# Designing a minibinder against a deazaflavin-dependent oxidoreductase

The target was a nitroreductase family deazaflavin-dependent oxidoreductase from Actinomycetes.

Target sequence: MPVDATVRAAVEITRAATTAQRTVDITTTGRRTGLARRIEIFFYRVRGEIYLCSGTVPSPSWYVNLLAHPEFTFHLKHGVRADLRATATPVTDEAQRREVLTEIVADLNQPSNPGHLVQPISVADWLNCRLVRITFVD

Starting binder sequence: QYSIFEVKFDKPDTALAIFFANILHSIFKRAKKNNGKISDKDLEQIEQIVKKLKSLGVEVTIQFV

All structures and shifts in binding described here were predicted by computation, not measured.

## The middle of the first helix

The first mutant carried N22D, in the binder's first helix, and its predicted effect was positive. Asn22 had touched target Val57 and hydrogen-bonded through its own backbone to target Thr56. Asp22 instead lay against target Ser54 and Gly55, bonding to the Gly55 backbone. A carboxylate readily accepts hydrogen bonds from backbone amides, which may explain why it suited this loop.

Elsewhere, binder Asp13 and Ala15 gained backbone pairing with target Glu40, while Leu16, Phe20 and Ile23 of the binder lost contacts along the target's Pro114 to Leu117 stretch. This mutant became the baseline.

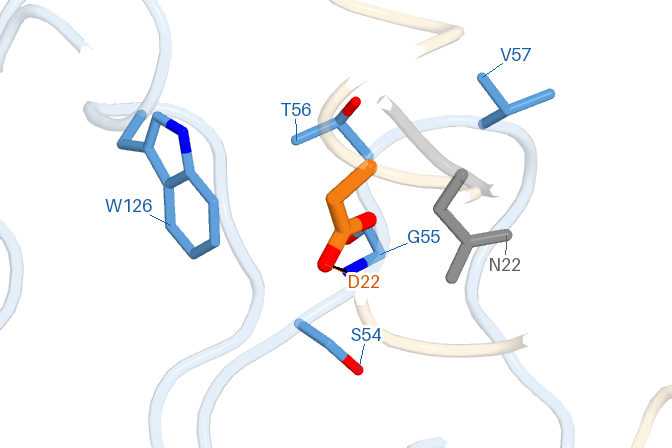
N22D, with the old side chain in gray, the new one in orange, and target Ser54, Gly55, Thr56 and Val57 in blue. Only one of the repeated predictions is pictured each time, with dashes for its possible hydrogen bonds; the text counts only contacts that most of the models share.

With F19M, a helical turn away, predicted binding was far weaker. Binder Phe19 had nestled among target Phe42, Leu108 and Trp126, but the methionine mutant could not be placed reliably. Methionine is also hydrophobic, so the site probably depended on the shape of the phenyl ring as well.

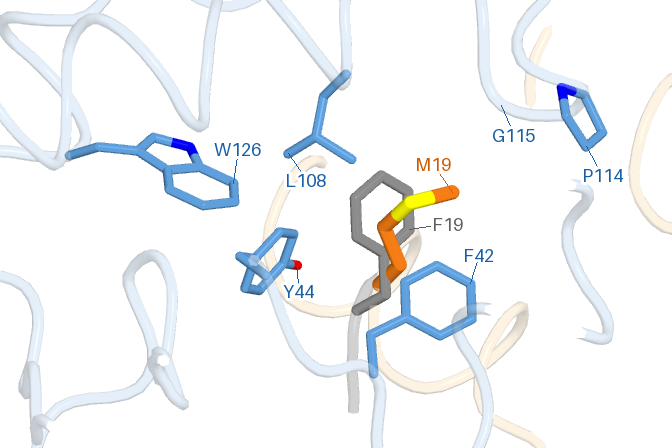
F19M among target Phe42, Leu108 and Trp126.

H25Y, further along the helix, left predicted binding about the same. Binder His25 had rested on target Thr56 and Val57, and tyrosine kept those contacts while reaching target Pro58. The added contact apparently counted for little, and the baseline kept histidine.

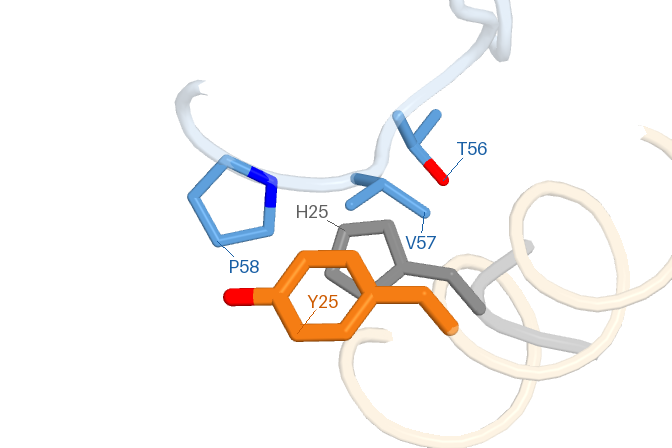
H25Y beside target Thr56, Val57 and Pro58.

The F19Q mutant underperformed by a wide margin in silico. The binder ring's contacts with target Phe42, Leu108 and Trp126 gave way to an uncertain placement. A flexible, polar amide was presumably a poor substitute for a flat ring among nonpolar neighbors.

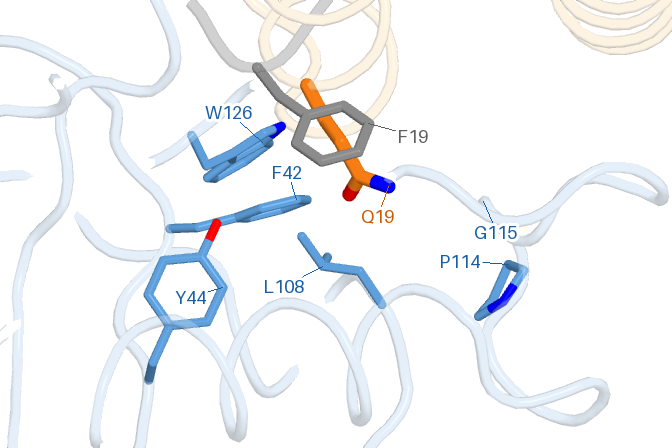
F19Q with target Phe42, Leu108 and Trp126.

K29D, later in the same helix, had a negative predicted effect. Binder Lys29 had only grazed target Asn128, and Asp29 found no lasting partner. Binder Leu16 and Ser26 picked up contacts with target Pro114 and Thr56, respectively, but the backbone pairing with target Glu40 was lost. Reversing the charge near target Asp125 may have nudged the binder out of position.

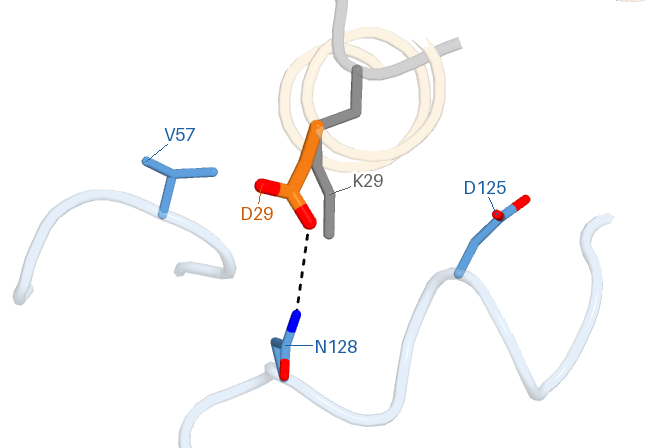
K29D near target Val57, Asp125 and Asn128.

## The binder loop and the helices beyond it

Combining T14S, F19Q and K29D made predicted binding much weaker. Binder Thr14, in the loop before the first helix, had brushed target Glu40, while Phe19 filled the hydrophobic site and Lys29 sat at the periphery. No dependable complex emerged. F19Q and K29D had each been unfavorable alone, so the serine could not be judged.

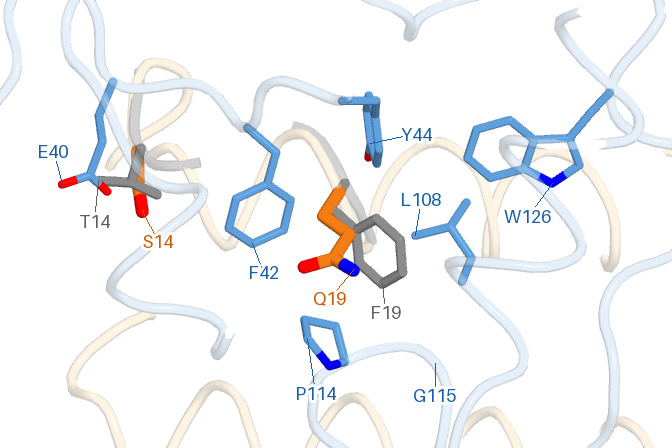
F19Q and T14S overlaid on the earlier design's pose, with target Glu40, Phe42, Leu108 and Trp126.

For T14E alone, the predicted effect was strongly negative. The light contact between binder Thr14 and target Glu40 was replaced by no convincing bound arrangement. Repulsion between neighboring carboxylates is a plausible cause: even a marginal position can be sensitive to charge.

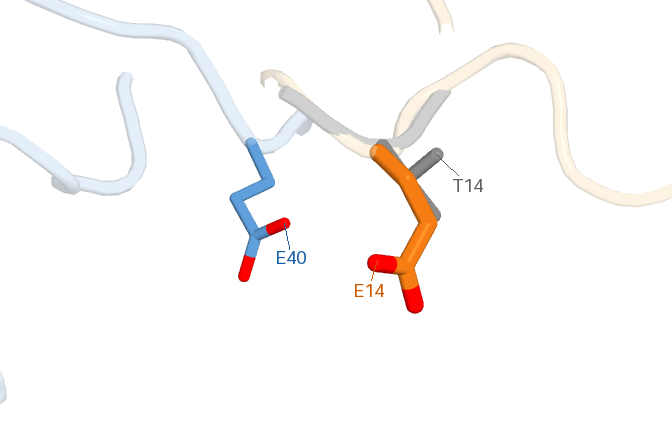
T14E overlaid on the earlier design's pose, beside target Glu40.

A mutant with F19Q, H25Y and K29D greatly underperformed the baseline in silico. These binder positions had faced the target's Phe42 site, Thr56 loop and Asn128, respectively, and their new contacts could not be established. The tyrosine, neutral alone, evidently did not offset its unfavorable companions.

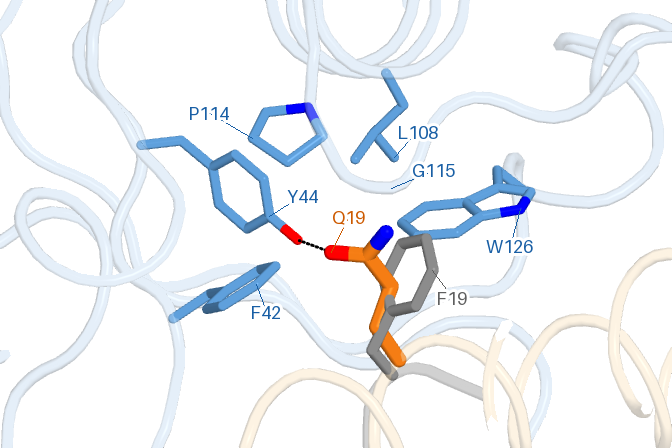
The F19Q change of this mutant, near target Phe42, Leu108 and Trp126.

F19W weakened predicted binding sharply. Tryptophan kept binder position 19 aromatic, yet yielded no trustworthy fit against target Phe42, Leu108 and Trp126. Its larger ring system probably crowded the site. Together with methionine and glutamine, it suggested that size, shape and hydrophobicity all mattered.

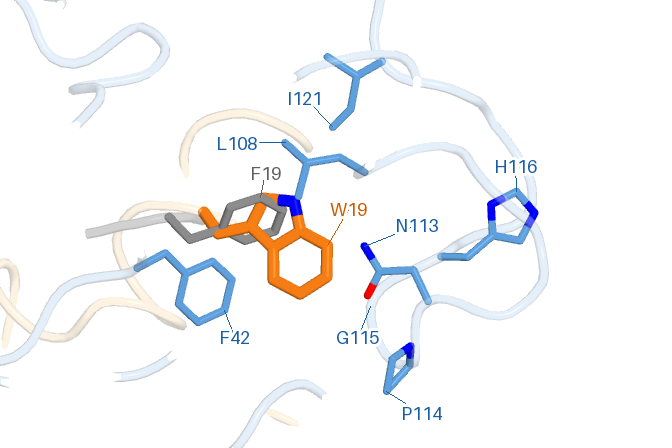
F19W amid target Phe42, Leu108, Pro114 and Ile121.

A15I, at the start of the first helix, had a large negative predicted effect. Binder Ala15 had lain against the target strand at Glu40, Ile41 and Phe42, with its backbone hydrogen-bonded to Glu40. With isoleucine, the binder's position was unresolved. A branched side chain likely prevented the close approach those bonds required.

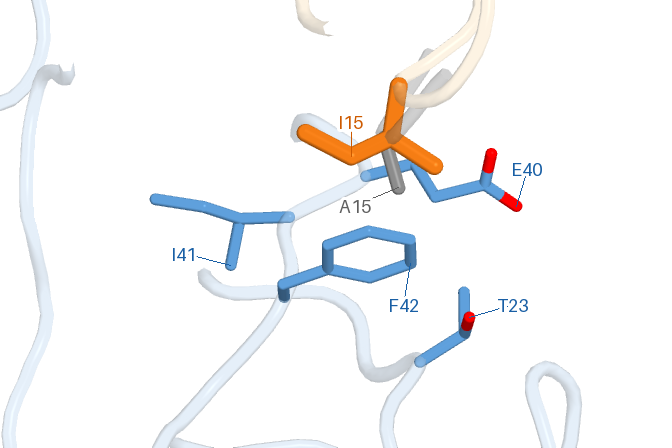
A15I against target Thr23, Glu40, Ile41 and Phe42.

D13M, R30H and K41Y came together, and predicted binding was far weaker. In the binder, loop residue Asp13 had touched target Ile39 and paired with the target's Glu40 backbone. Binder Arg30, on the first helix, had formed a salt bridge with target Asp125, and Lys41, on the second, had leaned on target Gln119. Losing the salt bridge may have hurt, but the mutant gave no reliable structure, and no change was isolated.

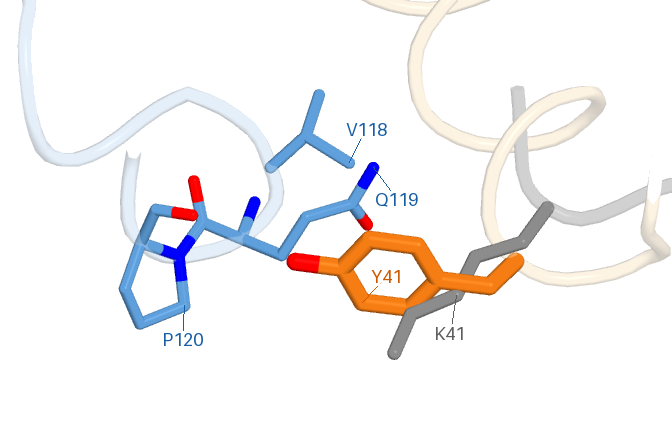
K41Y overlaid on the earlier design's pose, with target Val118, Gln119 and Pro120.

K11E, F20Y and H25Y came together, and this mutant far outperformed the baseline in silico. Binder Lys11 had lacked a stable partner, whereas Glu11 reached from the loop to hydrogen-bond with both the side chain and backbone of target Ser61. In the first helix, Phe20 had rested on target Leu117, but Tyr20 only skimmed target Gly115. Binder Tyr25 retained the contact with target Val57 but not Thr56.

Binder Asp22 also gained hydrogen bonds to target Thr56, and Phe19 reached target Ile121. The new polar contacts offer a plausible explanation, especially as H25Y alone had been neutral, but credit could not be assigned to one change. All three joined N22D in the new baseline.

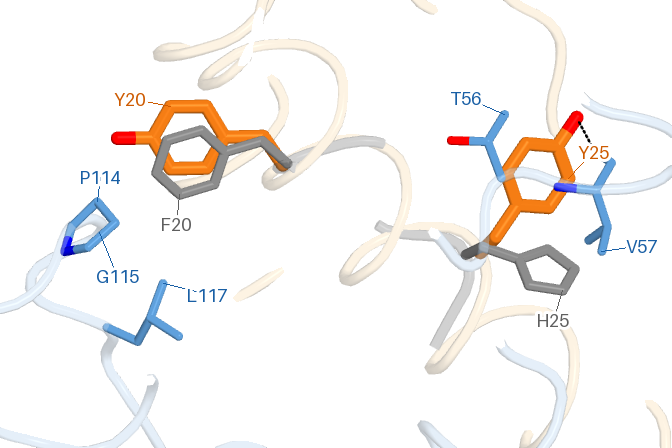
H25Y and F20Y with target Thr56, Val57, Gly115 and Leu117.

## The hydrophobic center and its rim

On this baseline, F19Q had a strongly negative predicted effect. Binder Phe19 had contacted target Phe42, Leu108, Pro114 and Ile121, of which glutamine kept only Phe42. The binder shifted: its Ile23 left target Leu117 and Trp126 for Val118, and its Asp22 no longer lay against target Ser54. The ring thus seemed to help position its neighbors.

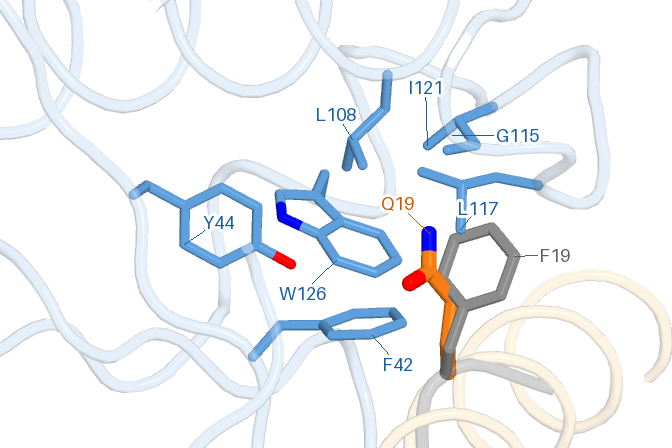
F19Q surrounded by target Phe42, Leu108, Leu117, Ile121 and Trp126.

Predicted binding fell steeply with L16H, F19Y and D22G, all in the first helix. Binder Leu16 had covered target Phe42 and Pro114 alongside Phe19, while Asp22 had bonded to target Ser54, Gly55 and Thr56. No credible bound structure remained. Added polarity in the hydrophobic center, loss of the carboxylate and glycine's tendency to loosen helices could each have contributed.

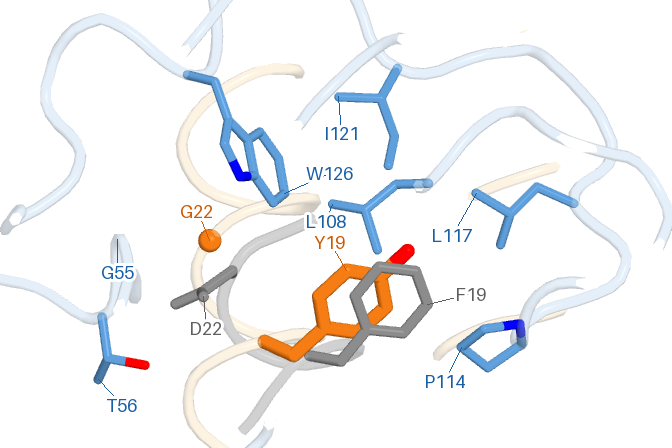
F19Y and D22G overlaid on the earlier design's pose, with target Gly55, Thr56, Leu108 and Trp126.

The mutant carrying E11A, S26Q and E44Y underperformed heavily in silico. Binder Ala11 lost the hydrogen bonds to target Ser61, whereas Gln26 on the first helix and Tyr44 on the second kept their predecessors' contacts with target Asp125 and Val118. Binder Tyr20 and Ile23 gained nonpolar contacts, but Asp13, Ala15 and Phe19 each lost part of their hold. This was consistent with an anchoring role for Glu11, without proving it.

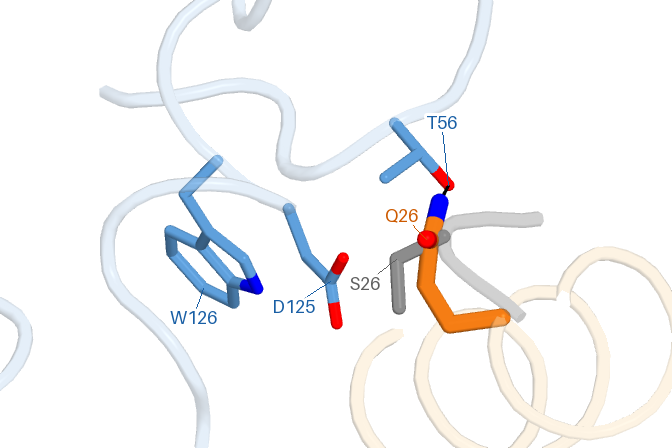
S26Q near target Thr56, Asp125 and Trp126.

F5L, T14S and F19Q together gave much weaker predicted binding. Binder position 5, in the first strand, had no persistent target contact before or after, and Ser14 brushed target Glu40 as threonine had. Binder Gln19 kept target Phe42 and hydrogen-bonded to the target's Gly115 backbone, but lost Leu108, Pro114 and Ile121. Given its effect alone, F19Q was probably enough to explain the drop, with the new bond failing to replace the ring's packing.

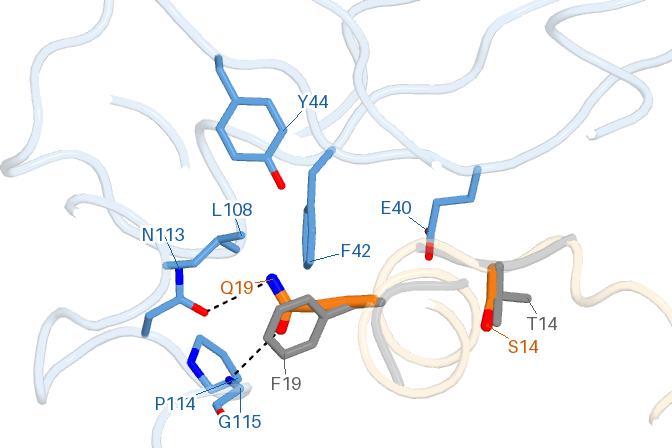
F19Q and T14S with target Glu40, Phe42, Leu108 and Gly115.

## The interface as a whole

The best design carried K11E, F20Y, N22D and H25Y, and its predicted binding was far stronger than that of the starting binder.

Final binder sequence: QYSIFEVKFDEPDTALAIFYADILYSIFKRAKKNNGKISDKDLEQIEQIVKKLKSLGVEVTIQFV

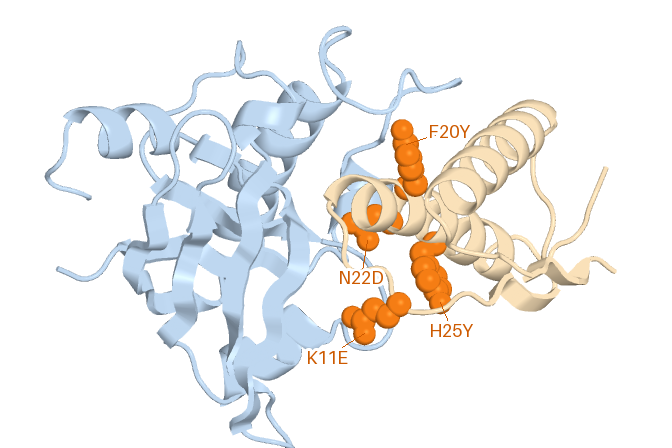
The whole final complex, with the target in pale blue, the binder in pale orange and side chains that differ from the start as orange spheres.

The predictions favored a closely fitted hydrophobic center on the binder: phenylalanine at 19 against target Phe42, Leu108, Pro114 and Ile121, and a small alanine at 15 beside the target's Glu40 strand. Around it, they favored aspartate at 22 for the target's Ser54 to Thr56 segment and, less certainly, glutamate at 11 for target Ser61.

Other modelled contacts were never tested individually. Binder Leu16 and Ile23 extended the nonpolar surface, Asp13 paired with the target strand, and Arg30 bridged to target Asp125. On the second helix, Asp42, Gln45 and Gln48 hydrogen-bonded to the target's His116 to Gln119 loop.

Binder position 25 accepted either histidine or tyrosine. The predictions argued against flexible, polar or larger replacements at 19, branched bulk at 15, and negative charge at 14 or 29.